Target, a DUF2383 domain-containing protein from Planctomycetia: MATPHLDTLNGLLRGELAATETYQQALRKVDSEHGALQLAQIRDEHSEAVSLLRKQIREFGGDPETSSGSWGTFAKAIESTAQLFGNGPALTALKQGEETGLSTYESAVQSHELPALTQSLINGVLLPQTRAHIATLERLQSLQHAS
Starting binder, a minibinder of 94 residues: DDFLADLDLTPEQRAAFEEFNFGGLLAARNPDDLDSALRRLQRFYEAYADQPNLSPKVRRWLRRMARIIREYREDGTPEEEWIRRMLAAIAAFQ

The two are predicted to dock like this:
């Protein structure tokens, strides 16, 4: 049904908007020498995911949401709070956000109700990117412990 | 590591702090659970704000964040208004 698919796509869009905003906030505090380039690349990939999801929503006749809403506000509060404890907790909060996104995408594709175009976007782009983000964050966490 | 060991926290404060570090985002990944996630975050802010070794700026910020969340959860602040208040508080701290 078109409405359930649009609701699902807008939920995913809110998640990617929240991720973009959260990484932008994290970057205000990260040392440019240690991890900032990798975090900026991840932010840009989330921003690209926003664009891809908006395009797909329009193609299905929907109106893409422009705001991450209450979920994005909560995510930004978590990241701001984690920053009080240093770079390690800040990276952990970002990784927890990515793990939430991974679970969301995995659940969405296991639904047999998504259009083939949406399943192709998730399986071909969004899931692989999310897994790569988690791996990058784990490497950054390891470098922090090694210092 | 357990940086909490150097803080003189009550068991309630410690539980709230540990819940934030390990479960806050996970609990909120589903929109139906946002109230539960906000309650945990509110409890964390309240518990941590009572620590003796905080700067006045950090303590005020934590109490402001807790109050905005409480007013939304308990006093019925409209969603758009609480979003504005939270984002303003986050921006002012940065």
């Amino acid at each position: 049904m078109a409405t359930p698919h649009l609701d699902t796509l807008n939920g995913l869009l809110r998640g990617e908007l929240a991720a973009t905003e959260t990484y932008q906030q994290a970057l205000r505090k990260v040392d440019s020498e240690h991890g900032a380039l990798q975090l900026a690349q991840i932010r840009d990939e989330h921003s690209e995911a926003v664009s891809l999801l908006r395009k797909q929503i329009r193609e299905f006749g929907g109106d893409p949401e422009t705001s991450s809403g209450s979920w994005g506000t909560f995510a930004k509060a978590i990241e701001s709070t984690a920053q009080l404890f240093g770079n390690g907790p800040a990276l952990t909060a970002l990784k927890q956000g990515e793990e939430t996104g991974l679970s969301t995408y995995e659940s969405a594709v296991q639904s047999h109700e998504l259009p083939a175009l949406t399943q192709s976007l998730i399986n071909g782009v969004l899931l692989p990117q999310t897994r790569a983000h988690i791996a990058t964050l784990e490497r950054l966490q390891s470098l922090q412990h090694a210092s | 590591d357990d940086f909490l060991a150097d803080l003189d926290l009550t068991p309630e404060q410690r539980a709230a702090f540990e819940e934030f570090n390990f479960g806050g985002l996970l609990a909120a990944r589903n929109p139906d659970d946002l109230d539960s996630a906000l309650r945990r975050l509110q409890r964390f802010y309240e518990a941590y704000a009572d620590q003796p070794n905080l700067s006045p700026k950090v303590r005020r910020w934590l109490r402001r964040m807790a109050r905005i969340i409480r007013e939304y959860r308990e006093d019925g602040t409209p969603e758009e208004e609480w979003i504005r208040r939270m984002l303003a508080a986050i921006a002012a701290f940065q």

The binder covers a mostly helical face of the target. Its center is greasy and aromatic, with W71, F74, A77 and I78 running toward L84 and F85. Around that lie small polar residues (S70, T73, S80, T81) and some positive charge (R28, K29, K76). In the starting model, binder helix 3 lays L34, A37, L38 and L41 over the target's F74, while F44 and Y48 reach the target's F85. Binder helix 5 runs alongside, with W82 and I83 at the target's S70 and I90 at its K76 and A77. Binder helix 4 adds W61 and M65, and R29, in a loop, lies against the target's W71 and T100.

Every effect reported here rests on an interface score from a structure prediction model, and the structures are computed too; nothing has been measured. Each candidate is compared with the running best, which at first is the starting binder.

What if the tryptophan in binder helix 4 becomes a smaller aromatic and a leucine in helix 5 becomes acidic, W61->F + L87->D?
Result: the calculation puts this candidate level with the running best, which stays. W61 touches the target's S80 and L84; F61 keeps only L84. L87 rests on the target's K76, and D87 forms a salt bridge with it instead. Binder L34 also reaches the target's W71, while W82 loses its hydrogen bond to S70. The likely reading is that opposite charges at K76 make up for the lost contact, so the sum barely moves.

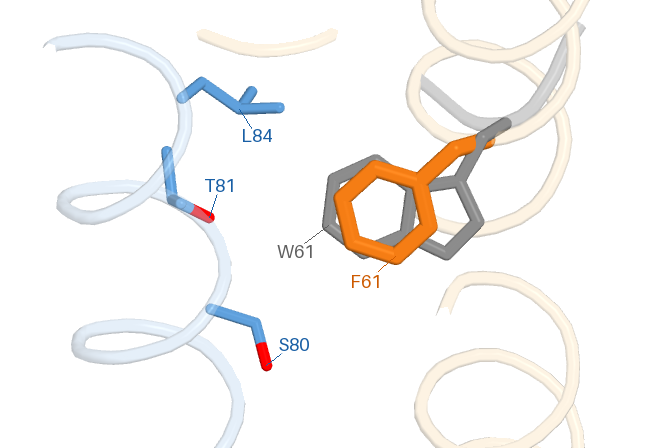
Close-up of W61->F, with the old side chain in gray, the new one in orange and the target's S80, T81 and L84 in blue. Throughout, dashed lines are the polar contacts of just the one model drawn; the text follows the consensus of the predictions, so the two can differ.

How does the interface respond to a small polar residue in helix 3 and a smaller aliphatic one in helix 5, L34->S + W82->I?
Result: it scores far below the running best, which is kept. L34 sits against the target's S70 and F74, and W82 contacts S70 and T73 with a hydrogen bond to S70. The model no longer places the changed binder with confidence, so no new contacts can be read. Serine offers F74 little apolar surface, which probably hurts, but the two changes are not separated.

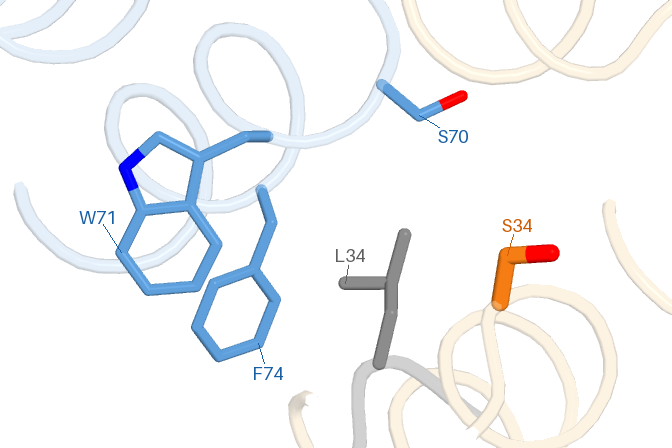
Close-up of L34->S, the variant laid onto the earlier design's pose, with the target's S70, W71 and F74.

Can helix 1 give up an aromatic while helix 2 gains a longer side chain, F17->V + A28->M?
Result: the predicted change is negligible, and the running best stays in place. F17 touches the target's F85, and V17 has no lasting contact. A28 only grazes the target's W71, whereas M28 lies against it. W82 again loses its hydrogen bond to S70. One contact with an aromatic ring is traded for another, which may be why the total holds steady.

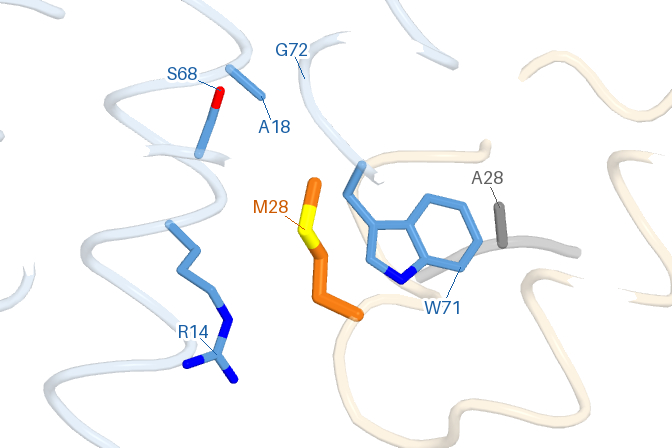
Close-up of A28->M, the old binder laid onto the new pose, with the target's R14, A18, S68, W71 and G72.

What follows from trimming helix 3 and swapping an aromatic for a flexible side chain at the end of helix 5, L34->A + F93->M?
Result: the modelled interface deteriorates sharply, so the running best is unchanged. L34 loses its contacts with the target's S70 and F74, because A34 makes no steady contact at all. M93 still covers the target's L84, as F93 does. The contacts therefore point toward position 34, where alanine is probably too short, though the pair was never split.

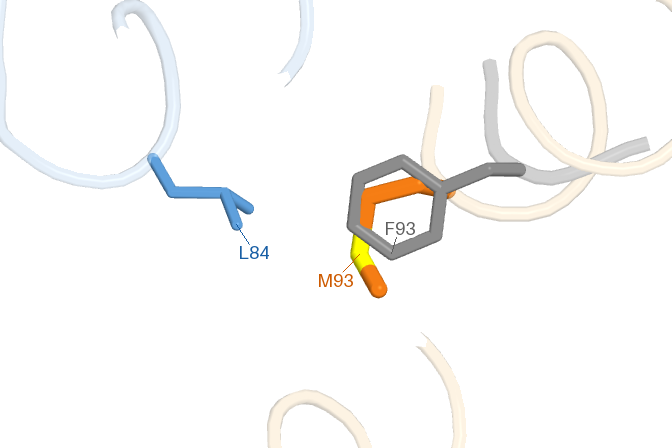
Close-up of F93->M, with the target's L84.

What does helix 3 make of a proline near its start and a lost aromatic further along, L34->P + F44->A?
Result: this pair is strongly disfavored by the calculation, and the running best carries on. L34 covers the target's S70 and F74, while F44 covers T81 and F85. With both replaced, the model gives no trustworthy placement. Proline fits poorly inside most helices and alanine removes a whole ring, so either change could plausibly do harm; their shares are unknown.

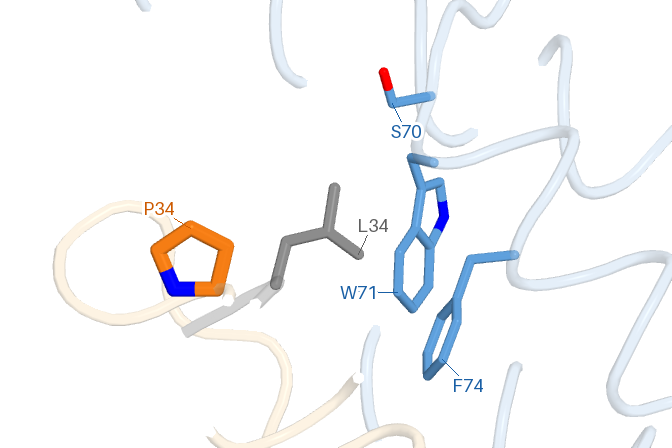
Close-up of L34->P, with the target's S70, W71 and F74.

Is a different aromatic acceptable in helix 5, alongside a greasy residue at the binder's C-terminus, W82->Y + Q94->I?
Result: the candidate underperforms the running best in silico by a wide margin and is set aside. W82 has firm contacts with the target's S70 and T73 plus a hydrogen bond to S70; Y82 only grazes the two residues. Q94 lightly touches the target's Q25, R28, K29, S80 and Q83, and I94 keeps just a faint contact with K29. Tyrosine's smaller ring system may cover less of the surface, while isoleucine's side chain cannot hydrogen bond to those polar neighbors.

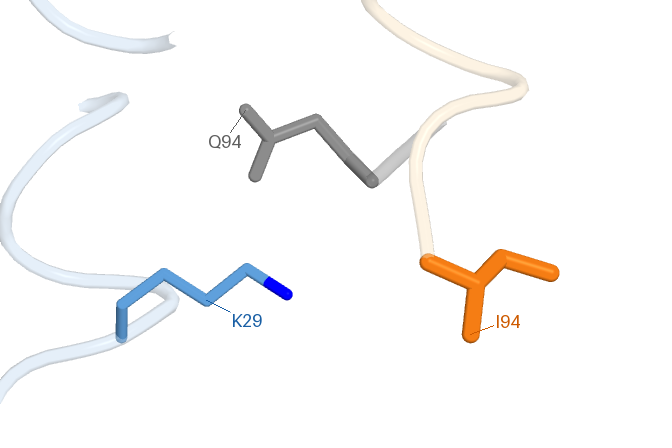
Close-up of Q94->I, the old binder laid onto the new pose, with the target's K29.

What happens when one leucine in helix 3 becomes its branched isomer and an isoleucine in helix 5 becomes aromatic, L38->I + I83->Y?
Result: binding is predicted to diminish, and the running best remains. I38 still sits on the target's F74, as L38 does. Position 83 shifts more: I83 contacts G69 and S70, but Y83 contacts T73 instead. New contacts from L34 to the target's W71 and from I90 to S80 do not rescue the score. Tyrosine's bulk may suit the spot beside G69 poorly, though L38->I could contribute.

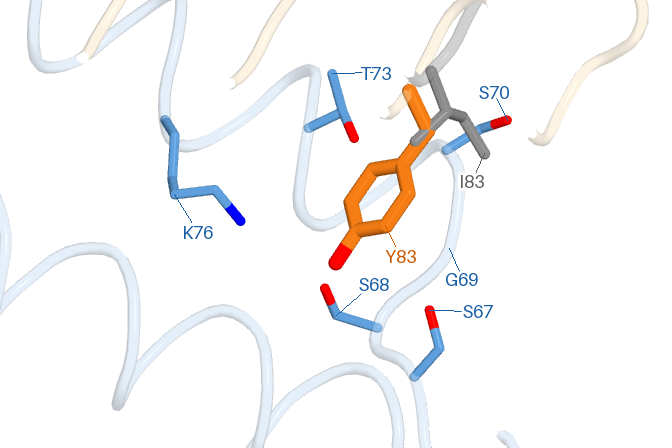
Close-up of I83->Y, with the target's S67, S68, G69, S70, T73 and K76.

How does W61->F fare with a different partner, a glycine replaced in helix 2, as G23->A + W61->F?
Result: it scores neither clearly above nor below the running best, which stays. Position 23 has no steady target contact before or after. F61 keeps the target's L84 and gives up S80, L34 picks up W71, and W82 loses its hydrogen bond to S70. Phenylalanine is still aromatic and apolar, which is probably enough for L84.

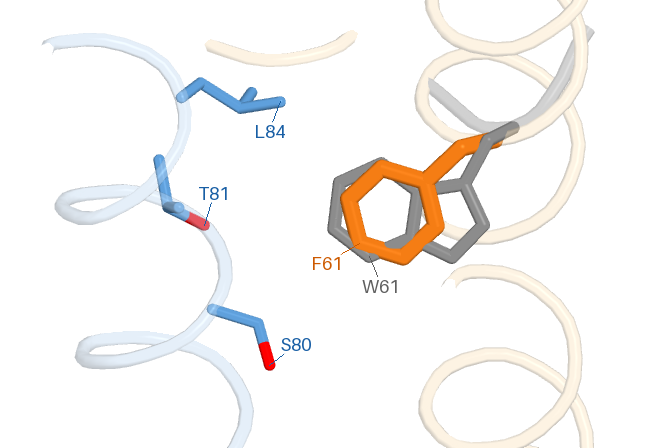
Close-up of W61->F, with the target's S80, T81 and L84.

Can helix 2 take a branched side chain while helix 3 loses a tyrosine, A28->V + Y45->A?
Result: the prediction is essentially flat, and the running best is retained. V28 rests on the target's W71, which A28 only grazes. Y45 touches the target's T81 and hydrogen bonds to it; A45 does neither. Binder W61 takes up a hydrogen bond to T81 but leaves L84, L34 reaches W71, and M86 replaces M65 at A77. These gains and losses seem to offset one another.

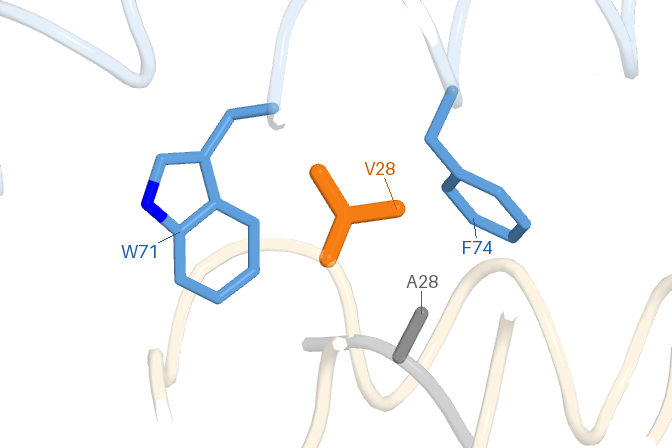
Close-up of A28->V, with the target's W71 and F74.

What if two neighboring leucines in helix 3 are reshaped together, L38->Y + L41->I?
Result: the modelled interface deteriorates badly, and the running best holds. L38 lies on the target's F74, and L41 on F74 and I78. The changed binder has no reliable predicted placement, so its contacts cannot be compared. Tyrosine brings extra size and a polar hydroxyl to an apolar patch, a plausible source of trouble, but L41->I may matter as well.

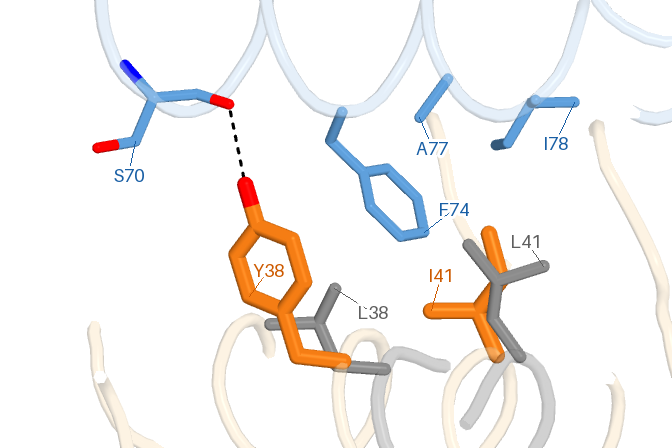
Close-up of L41->I and L38->Y, with the target's S70, F74, A77 and I78.

How does helix 5 cope with a reversed charge and a new one, E79->K + M86->D?
Result: binding is predicted to drop steeply, and the running best is not replaced. E79 contacts the target's S70 and hydrogen bonds to it, while M86 rests on T73. The model cannot settle on a placement for the new pair. Aspartate puts a charge where an apolar side chain sat, and lysine turns a negative position positive; either could be costly.

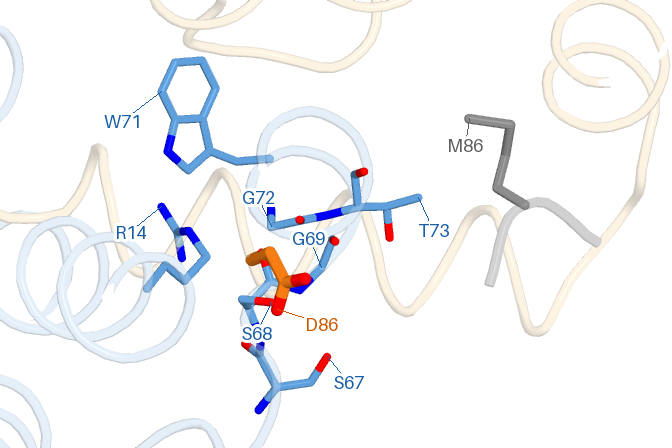
Close-up of M86->D, the variant laid onto the earlier design's pose, with the target's R14, S67, S68, G69, W71, G72 and T73.

Does a leucine in helix 2 combine with a small polar residue in helix 3, A28->L + Y45->N?
Result: the calculation finds no real difference, and the running best stays. L28 settles on the target's W71. N45 only brushes T81, without the hydrogen bond Y45 makes. Elsewhere, L41 adds contacts with A77 and T81, and L62 adds one with L84. The extra apolar contact may simply balance the lost polar one.

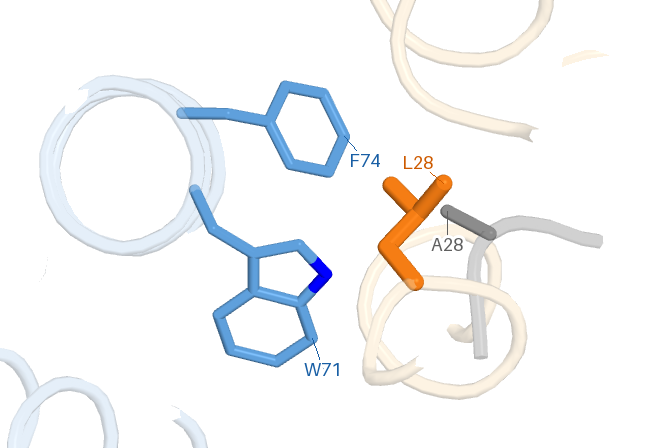
Close-up of A28->L, with the target's W71 and F74.

Can helix 3 accept a larger aromatic while helix 5 takes a polar ring, L41->Y + I83->H?
Result: it falls far below the running best, which is kept. The listed contacts hardly predict this. Y41 still touches the target's F74 and I78, and H83 still touches G69 and S70 while adding a hydrogen bond to T73. W82 loses its hydrogen bond to S70, but that also happens in candidates that hold level. Added polarity at two apolar positions is a possible cause, not one the contacts demonstrate.

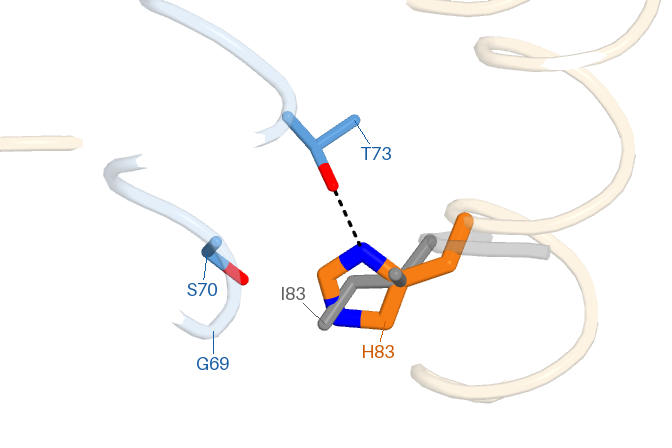
Close-up of I83->H, with the target's G69, S70 and T73.

What if a glycine in helix 2 becomes lysine and the loop arginine becomes a small apolar residue, G24->K + R29->V?
Result: the modelled interface improves, and both changes carry forward in a new running best. R29 touches the target's W71 and T100; V29 touches W71 and F74. P31 now joins in at W71, although L25 gives up F74. An apolar side chain probably suits these two aromatic residues better than a charged one. K24 has no steady target contact, so any share it has is not explained by the interface.

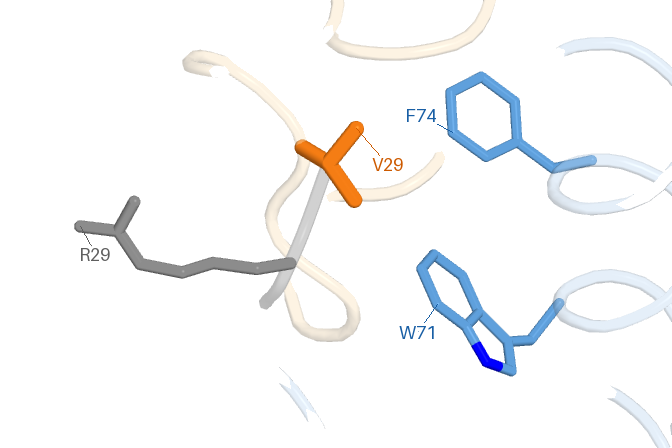
Close-up of R29->V, the old binder laid onto the new pose, with the target's W71 and F74.

Starting from that binder, what do a glycine in helix 2 and an acid in helix 5 do, A27->G + A91->E?
Result: this candidate outperforms the running best in silico and takes its place, with both changes kept. A91 has no steady target contact, while E91 forms a salt bridge with the target's R28. G27 gives up only a faint contact with Q96, and L87 leaves K76. Pairing opposite charges at R28 is the likeliest benefit, though A27->G was not tried alone.

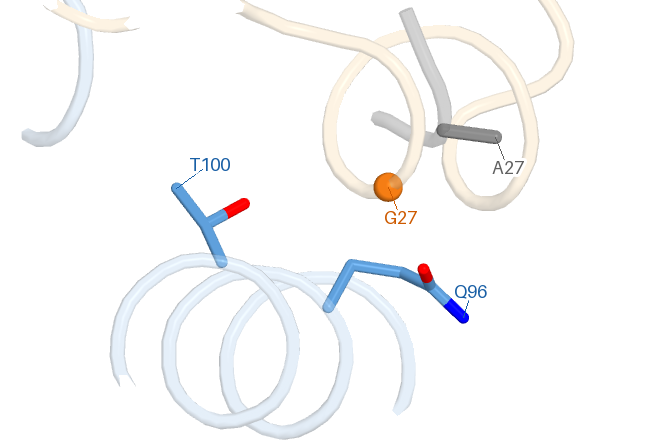
Close-up of A27->G, the old binder laid onto the new pose, with the target's Q96 and T100.

Can the updated binder take an aromatic in helix 3 and an acid in helix 5, L41->F + I83->E?
Result: it scores below the running best, which remains as it was. F41 keeps the target's F74 and I78. E83 keeps G69 and S70, adds T73, and its side chain hydrogen bonds to both the side chain and the backbone of S70. Yet L26 loses I78, V29 loses F74 and L34 loses S70. Charge at a formerly apolar position may cost more than the new hydrogen bonds return, but L41->F is an equally open suspect.

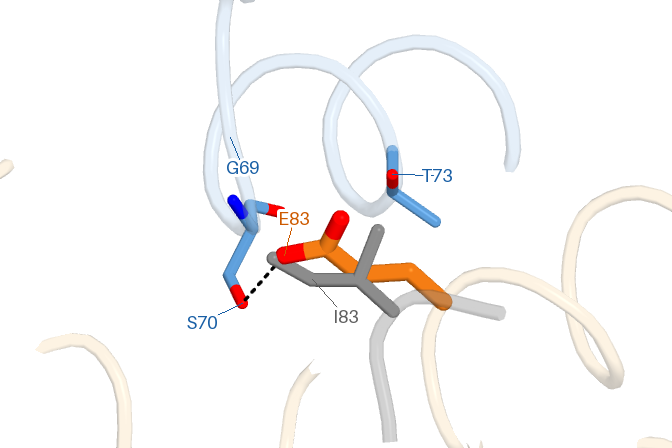
Close-up of I83->E, with the target's G69, S70 and T73.

The overall best is therefore the binder carrying G24->K, R29->V, A27->G and A91->E, and it is predicted to bind far better than the starting design.
Best binder: DDFLADLDLTPEQRAAFEEFNFGKLLGAVNPDDLDSALRRLQRFYEAYADQPNLSPKVRRWLRRMARIIREYREDGTPEEEWIRRMLAAIEAFQ

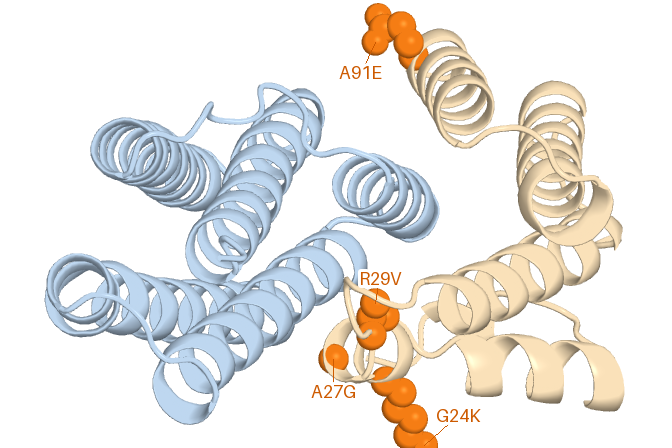
The whole final complex, with the target in pale blue, the binder in pale orange and the side chains that differ from the start as orange spheres.

What does this target want from a binder? The predictions favor an apolar core over the target's F74, supplied by L34, A37, L38 and L41 in helix 3. Position 34 has the most consistent evidence: serine, alanine and proline each coincide with a large drop, each time with a different partner, so a full-sized apolar side chain looks important there. Leucine is also the safest choice at 38 and 41, and isoleucine at 83, but the replacements at these three positions were tried only in combination with one another, so blame cannot be assigned.

In helix 5, tryptophan at 82 is favored over isoleucine or tyrosine, again with doubt from the paired changes. Its hydrogen bond to the target's S70 seems dispensable, since several candidates lose it and hold level. E79 and M86 are best left alone until each is tested separately.

Other positions are forgiving. Phenylalanine serves about as well as tryptophan at 61, position 45 tolerates losing its hydrogen bond to T81, and larger apolar residues at 28 reach W71 without a predicted gain.

The improvements suggest two further habits: place a compact apolar residue at 29, facing W71 and F74, and an acid at 91, facing the target's R28. Avoid putting charge or extra polarity into the apolar center, and do not count on a new hydrogen bond to pay for it.